The target is an Rha family transcriptional regulator from Enterobacterales, possibly a single domain of it: MTMQSNNIDLMNDKLVDMVFITEFTGLSDKWFYKLISEGKFPKPIKLGRSSRWKESELKEWLYERIEQSRL

The starting nanobody, numbered sequentially along its chain, is: EVQLVESGGGLVQPGGSLRLSCAASGFTSPAVLMAWFRQAPGKEREGVSGIIEALGSTYYADSVKGRFTISSDNAKNTVYLQMNSLRPEDTAVYYCARLTLQPGGDSEAELRIYWGKGTLVTVSS

In silico complex, binder last:
């Protein structure tokens, strides 16, 4: 699967929060913070006390999981 | 019990259209990706199209781009594949796939794949 979205999607690159990520994946926030601490998920963009991620970063992370599964 | 049920297959003439549906039931984990695969007799199963609804992302194999459209209706837990300009080489059993994530060992996300029973599409020449 080609990672075509990473260069073109800047105009569509929304920010998402941890609530969105946990609802989308079904995984807990605690689990994602562990991944971040281990360098296995992108560090957040800090907006004051709020944490955000680029939607494109979440998509790229997901595609890596899919390619590792050899679908 | 989790279930994926495809429907909408059948016999169609070249140049015709079909719309496949995949209804999901019983799942407690959200789908990170819904996809359509197909397998022609004597061939390996191949990916056709996929959708990440939450991110607004779609994917198409080169062989179907411009002819097939994937869409979803979250209220009905259903994914669709609109197939236009069908060709004899599109003849195959079409399978719906639902991909979910769960925690794996060593802080890795484990991908789970659920398959439907398949629906036959025959494009007669």
């Amino acid at each position: 699967m080609t990672m075509q979205s990473n260069n073109i999607d800047l105009m569509n690159d929304k920010l998402v929060d941890m609530v969105f990520i946990t609802e989308f994946t079904g995984l807990s926030d605690k689990w994602f913070y562990k991944l971040i601490s281990e360098g296995k998920f992108p560090k957040p963009i800090k907006l004051g006390r709020s944490s955000r991620w680029k939607e494109s970063e979440l998509k790229e992370w997901l595609y890596e999981r899919i390619e590792q599964s050899r679908l | 019990e989790v279930q994926l049920v495809e429907s909408g297959g059948g016999l169609v003439q070249p140049g015709g259209s079909l719309r496949l549906s995949c209804a999901a039931s019983g799942f407690t984990s959200p789908a990170v990706l819904m996809a359509w695969f197909r397998q022609a007799p004597g061939k390996e199963r191949e990916g056709v199209s996929g959708i990440i609804e939450a991110l607004g992302s779609t994917y198409y194999a080169d062989s179907v781009k411009g002819r097939f459209t994937i869409s979803s209706d979250n209220a009905k837990n259903t994914v669709y594949l609109q197939m236009n300009s069908l060709r004899p080489e599109d003849t195959a059993v079409y399978y719906c796939a639902r991909l979910t994530l769960q925690p794996g060992g060593d802080s890795e996300a484990e991908l789970r794949i659920y398959w439907g029973k398949g629906t036959l599409v025959t494009v007669s020449s």

All structures and outcomes here are computed predictions, plausible but untested by experiment.

## Candidate 1: I113→Y

The binder's I113, in CDR3, rests against the target's L71. Does I113→Y make the binder bind better?

No, it is predicted to bind worse, so the starting design remains the incumbent, the best so far. Tyrosine still reaches L71, but the binder's L99 no longer does. The bulky ring may fit this corner less well.

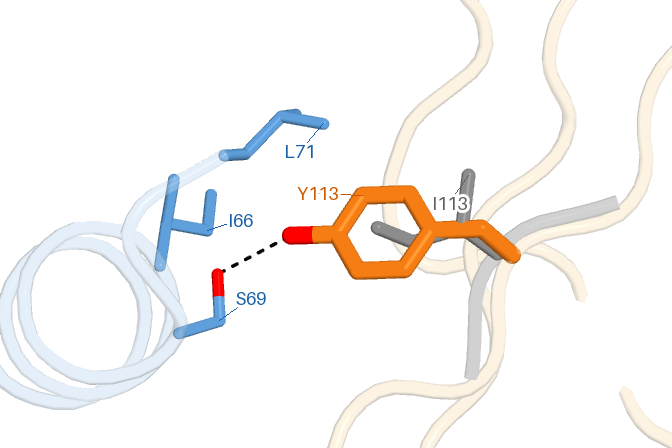
I113→Y beside the target's I66, S69 and L71, with the old side chain gray, the new one orange and target residues blue. Only one of the repeated predictions is pictured each time, with dashes for its possible hydrogen bonds; only those that persist from model to model count as bonds in the text.

## Candidate 2: V32→F + S57→Y + Q102→W

The binder's V32 (CDR1) lies against the target's F24 and L62, S57 (CDR2) hydrogen-bonds to K59, and Q102 (CDR3) grazes L27. Is binding impaired by V32→F + S57→Y + Q102→W?

Yes, severely, according to the prediction, and the edits are dropped. No reliable bound arrangement emerges. Each edit adds an aromatic ring, so crowding is plausible, but none can be singled out.

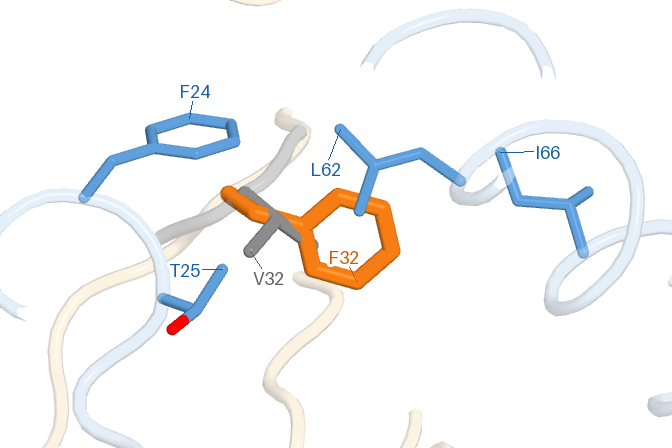
V32→F near the target's F24, T25, L62 and I66.

## Candidate 3: L99→F

In CDR3, L99 touches the target's I66 and L71. With L99→F, would the binder hold on more firmly?

No, about as firmly as before in the model, and the incumbent stays. Phenylalanine makes no consistent contact with the target, which suggests that the leucine's packing contributes only modestly.

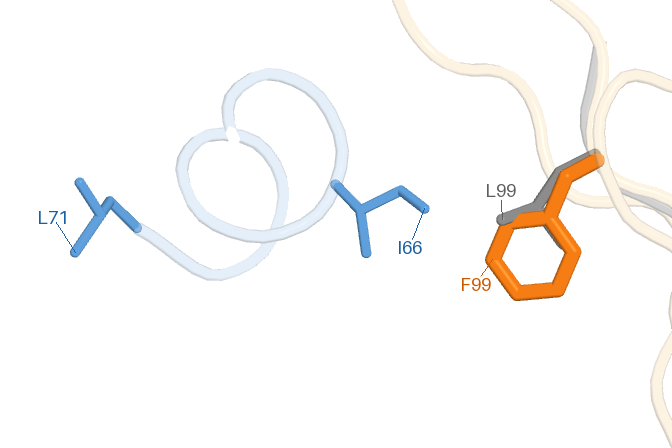
L99→F with the target's I66 and L71.

## Candidate 4: A31→F

The binder's A31, in CDR1, only brushes the target's F24. Would binding be better or worse after A31→F?

Much worse, by prediction, and alanine is kept. The candidate cannot be placed confidently on the target. So faint an original contact does not explain this, though a large ring might disturb the shape of CDR1.

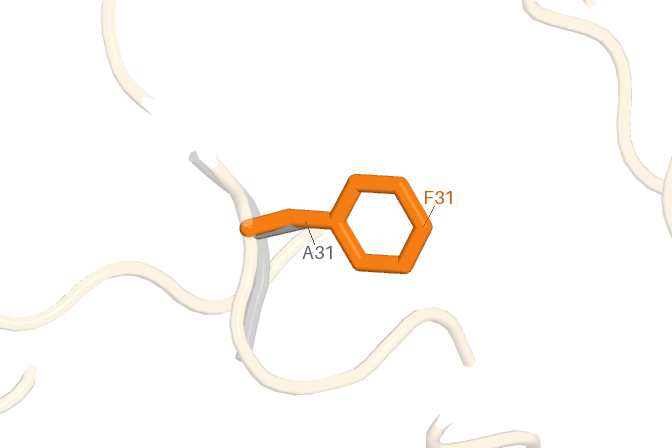
A31→F, with no target residue close enough to be drawn.

## Candidate 5: S57→Y + P103→V + D106→W

The binder's S57 hydrogen-bonds to the target's K59. In CDR3, P103 sits against L27 and W31, and the backbone of D106 hydrogen-bonds to K40. Does S57→Y + P103→V + D106→W improve binding?

No, predicted binding falls sharply, and nothing is carried forward. The model finds no dependable complex. S57→Y is shared with candidate 2, which makes it a suspect, but the CDR3 edits could equally be responsible.

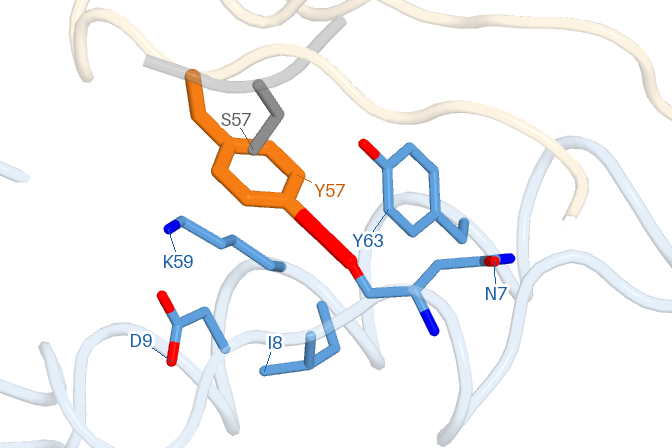
S57→Y near the target's N7, I8, D9, K59 and Y63.

## Candidate 6: L111→V

The binder's L111, in CDR3, meets I66 and S69 on a target helix. Does L111→V impair binding?

Not at all; predicted binding is enhanced, and this candidate becomes the incumbent. Valine keeps those contacts and adds the target's R65. The binder's A109 also gains R65, and its L101 gains L62. A shorter hydrophobic side chain probably lets the loop settle closer to the helix.

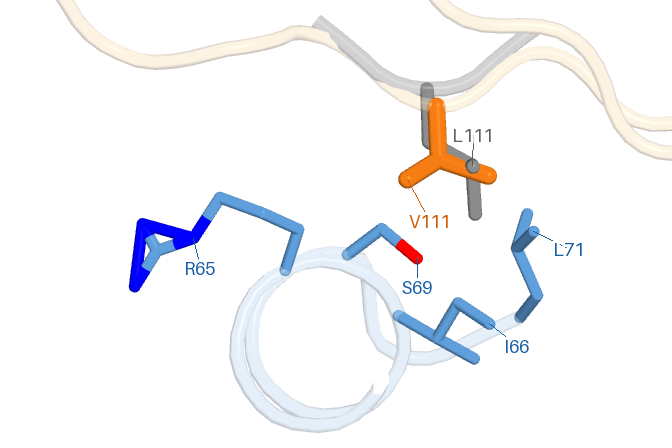
L111→V among the target's R65, I66, S69 and L71.

## Candidate 7: E108→Q

In the incumbent, E108 of CDR3 forms salt bridges with the target's K40 and R65. Would E108→Q give a firmer hold?

No, the expected hold is about the same, and glutamate stays. Glutamine gives up the salt bridges but hydrogen-bonds to R65. Charge pairs exposed to water often contribute little, which may be the case here.

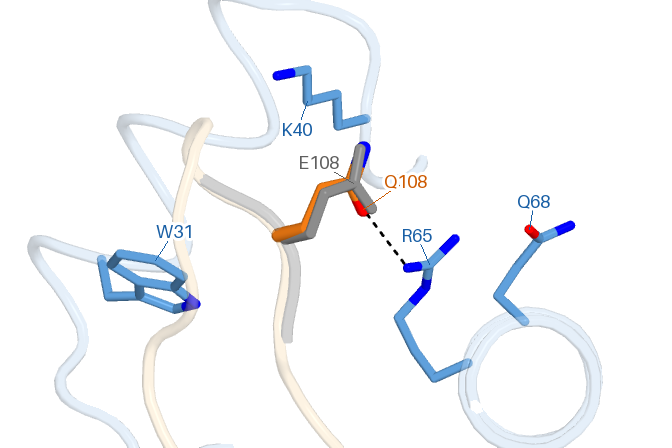
E108→Q near the target's W31, K40, R65 and Q68.

## Candidate 8: S57→T

The binder's S57 hydrogen-bonds to the target's K59. Is binding better or worse after S57→T?

Neither; it is predicted to be similar, so the incumbent stands. Threonine also carries a hydroxyl and preserves the bond to K59. Its extra methyl group seems to be accommodated without adding anything.

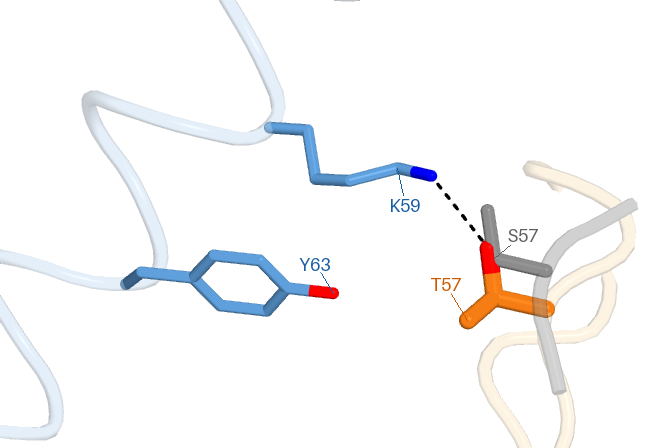
S57→T beside the target's K59 and Y63.

## Candidate 9: L55→N

The binder's L55, in CDR2, nestles against the target's F20, F24, E55 and K59. Does L55→N strengthen binding?

No, the candidate is predicted to bind far worse and is discarded. It has no trustworthy position on the target. Asparagine is close to leucine in size but polar, so it likely cannot replace the hydrophobic packing against the target's phenylalanines.

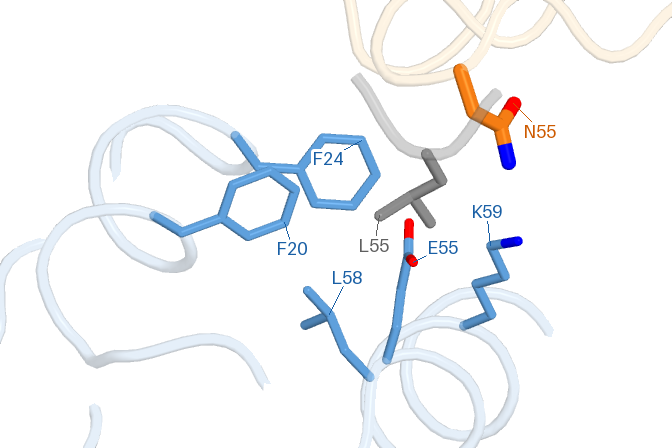
L55→N among the target's F20, F24, E55, L58 and K59.

## Candidate 10: P30→H

In CDR1, P30 lies against the target's T25 and G26, where a helix gives way to a loop. Is binding impaired by P30→H?

Yes, the model predicts weaker binding, and proline is retained. Histidine loses that packing and merely skims the target's E23 and F24. Proline's compact ring probably suits this turn better and may also steady CDR1.

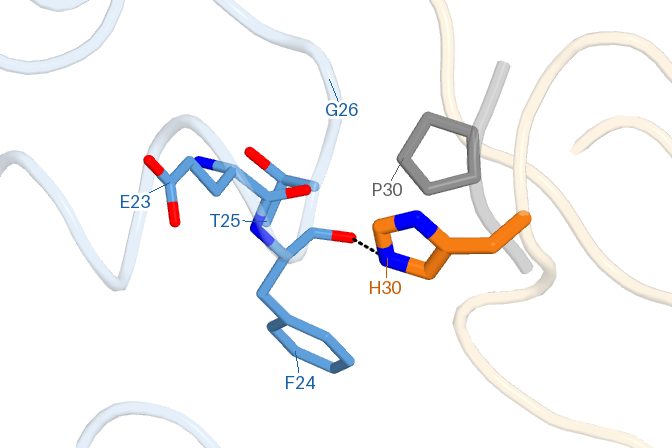
P30→H near the target's E23, F24, T25 and G26.

## Candidate 11: P103→A

The binder's P103 contacts the target's L27 and W31. With P103→A in place, would the binder grip more firmly?

No, its computed grip is much as before, and the edit is not adopted. Alanine keeps W31 and lets go of L27. Apparently a small nonpolar group is enough, and proline's rigidity is not essential here.

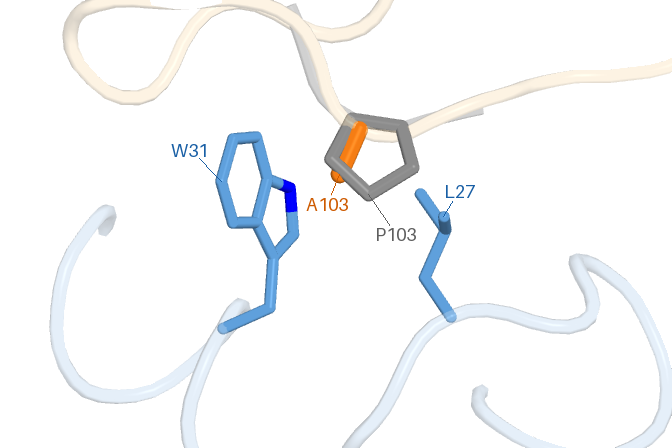
P103→A with the target's L27 and W31.

## Candidate 12: L55→K

The binder's L55 sits against the target's F20, F24, E55 and K59. Would L55→K leave binding better or worse?

Far worse, the prediction says, so leucine stays. No convincing complex forms. Lysine could in principle pair with the target's E55, but it also brings a positive charge toward K59 and the aromatic rings. Together with the asparagine result, this suggests a site that needs a hydrophobic side chain.

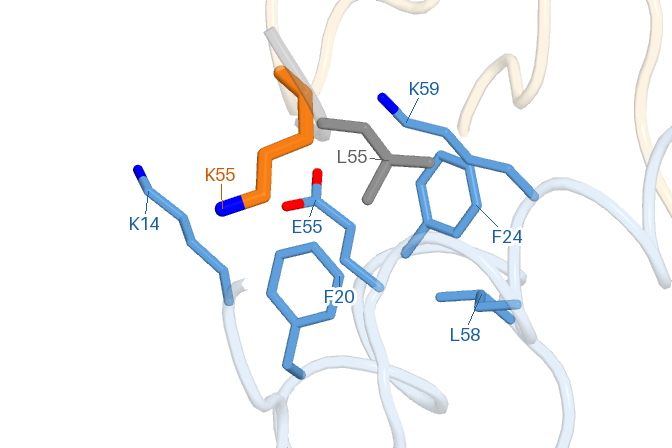
L55→K among the target's K14, F20, F24, E55, L58 and K59.

## Candidate 13: A109→T

In CDR3, A109 touches the target's W31, W61 and R65. Does A109→T make the binder bind better?

Yes, predicted binding rises greatly, and this is the new incumbent. Threonine hydrogen-bonds to W31 while still packing against W61. The binder's S107 gains contact with the target's K40, and E108 loses its salt bridge to R65. Threonine probably works because it offers a hydroxyl to tryptophan's ring NH along with a methyl group for the nonpolar surroundings.

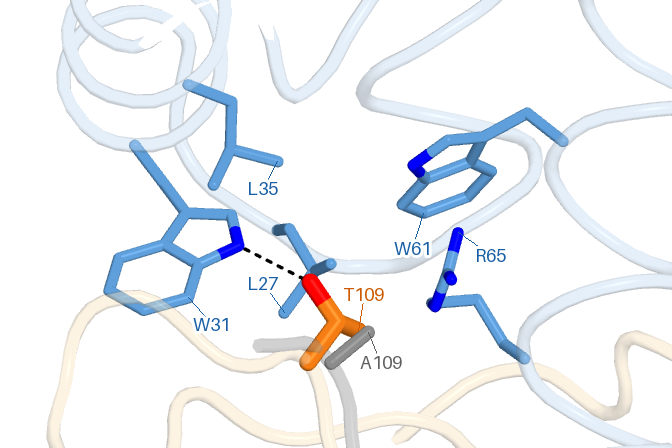
A109→T among the target's L27, W31, L35, W61 and R65.

## Candidate 14: I113→V

The binder's I113 still rests on the target's L71. Is binding impaired by I113→V?

Yes, heavily in the model, and the incumbent is unchanged. The binder shifts on the target, and valine meets I66 and S69 instead of L71. The binder's T109 loses its hydrogen bond to W31, and S107 its packing on K40. In this setting, the longer isoleucine may help keep CDR3 aligned.

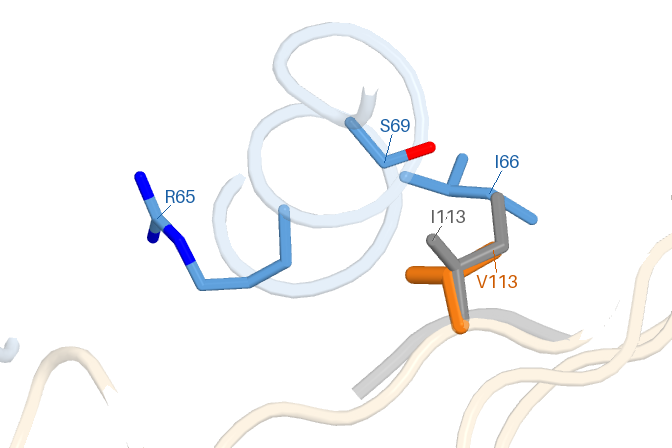
I113→V near the target's R65, I66 and S69, with the earlier binder laid onto the candidate's pose.

## Candidate 15: E108→R

The binder's E108 now has a salt bridge only with the target's K40. Would reversing its charge through E108→R tighten the hold?

No, the predicted hold hardly changes, and glutamate remains. Arginine loses the salt bridge and only brushes the target's W31. A flexible side chain can probably turn away from K40, and the charge pair again looks dispensable.

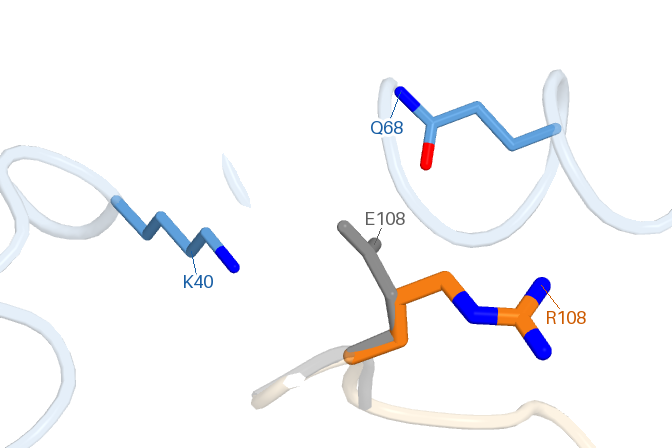
E108→R near the target's K40 and Q68.

## Candidate 16: L55→P + L101→Y + E108→R

The binder's L55 contacts the target's F20, F24, E55 and K59. In CDR3, L101 lies among T25, L27, W61 and L62, and E108 pairs with K40. Is binding better or worse after L55→P + L101→Y + E108→R?

It is expected to be much worse, and the set is rejected. The model cannot settle on a bound arrangement. E108→R alone is tolerated, so suspicion falls on the leucine replacements. Proline could distort CDR2 and tyrosine could overfill its site, but their effects cannot be separated.

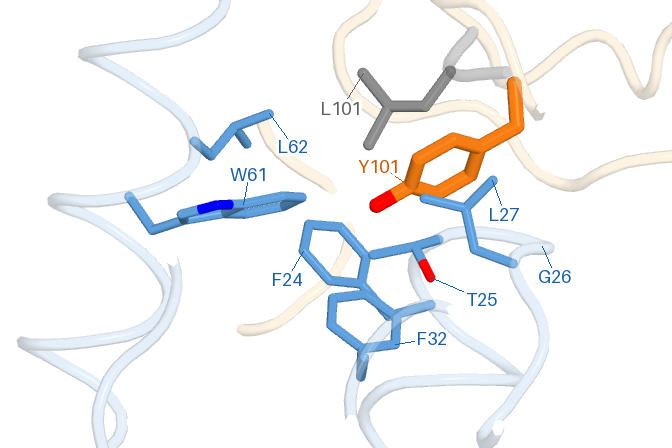
L101→Y near the target's T25, L27, W61 and L62, with the candidate laid onto the incumbent's pose.

## Candidate 17: L33→M + G105→P + I113→V

The binder's L33 (CDR1) grazes the target's I66, G105 (CDR3) has no lasting target contact, and I113 touches L71. Does L33→M + G105→P + I113→V improve binding?

Yes, predicted binding goes up, and all three edits enter the incumbent. Methionine still only grazes I66, proline makes no regular contact, and valine now stays on L71. The binder's V32 gains the target's T25, and its framework residue F37 gains L71.

Since I113→V alone is strongly unfavorable in the model, its effect evidently depends on its companions. Proline may stiffen CDR3, or methionine may adjust packing within the binder, but no single edit can take the credit.

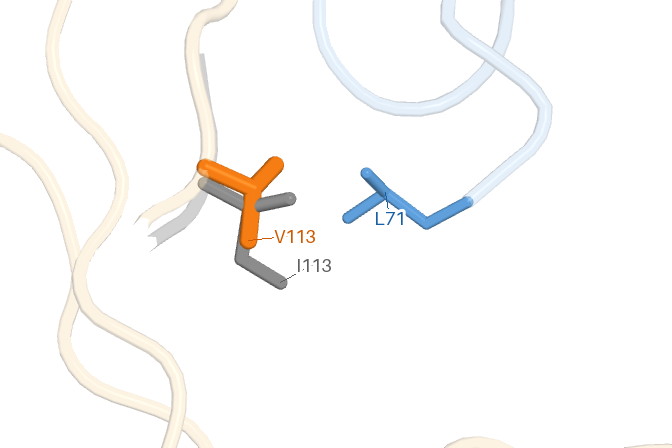
I113→V beside the target's L71.

## Candidate 18: E108→T

The binder's E108 retains its salt bridge with the target's K40. Is binding impaired by E108→T?

No, it is predicted to be preserved, and the incumbent stays. Threonine gives up the bridge and makes only glancing contact with the target's W31. As with glutamine and arginine, the result suggests that this position contributes little.

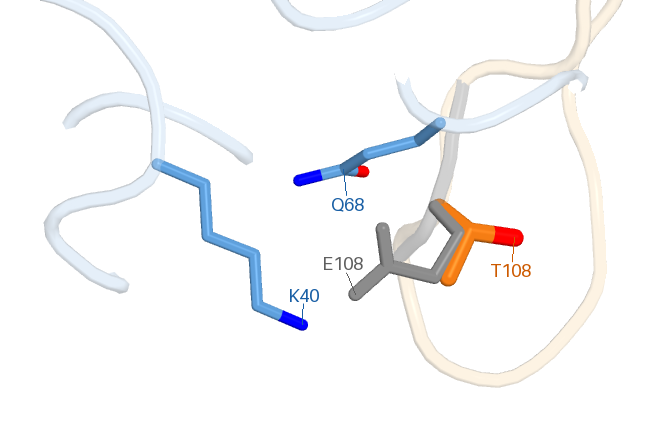
E108→T near the target's K40 and Q68.

## What the target wants

The best design is candidate 17, which carries L33→M + G105→P + A109→T + L111→V + I113→V and is predicted to bind far better than the start: EVQLVESGGGLVQPGGSLRLSCAASGFTSPAVMMAWFRQAPGKEREGVSGIIEALGSTYYADSVKGRFTISSDNAKNTVYLQMNSLRPEDTAVYYCARLTLQPGPDSETEVRVYWGKGTLVTVSS

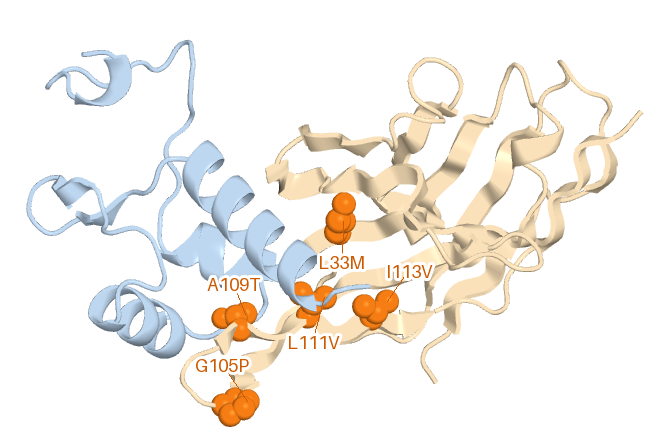
The whole final complex, with the target pale blue, the binder pale orange and side chains that differ from the start as orange spheres.

The predictions favor a closely fitted, mostly hydrophobic interface. The binder's L55 covers the target's F20 and F24, with V32, I52 and A54 also against F24. The binder's L101 lies between the target's L27, W61 and L62, although it is never changed alone. Compact proline at binder position 30 suits the turn at the target's G26.

In CDR3, the model favors threonine at 109, hydrogen-bonded to the target's W31 and packed against W61, and valine at 111 against R65, I66 and S69. Position 113 needs an aliphatic side chain on the target's L71, with valine favored only in the company of M33 and P105. There is more freedom elsewhere: serine or threonine serves at 57, proline or alanine at 103, leucine or phenylalanine at 99, and either charge or none at 108.

The predictions argue against polar or charged residues at binder position 55, histidine at 30, and large aromatic rings at 31 or 113. Every combination that introduces an aromatic residue also fares badly. Small changes that refine the fit are favored over added bulk.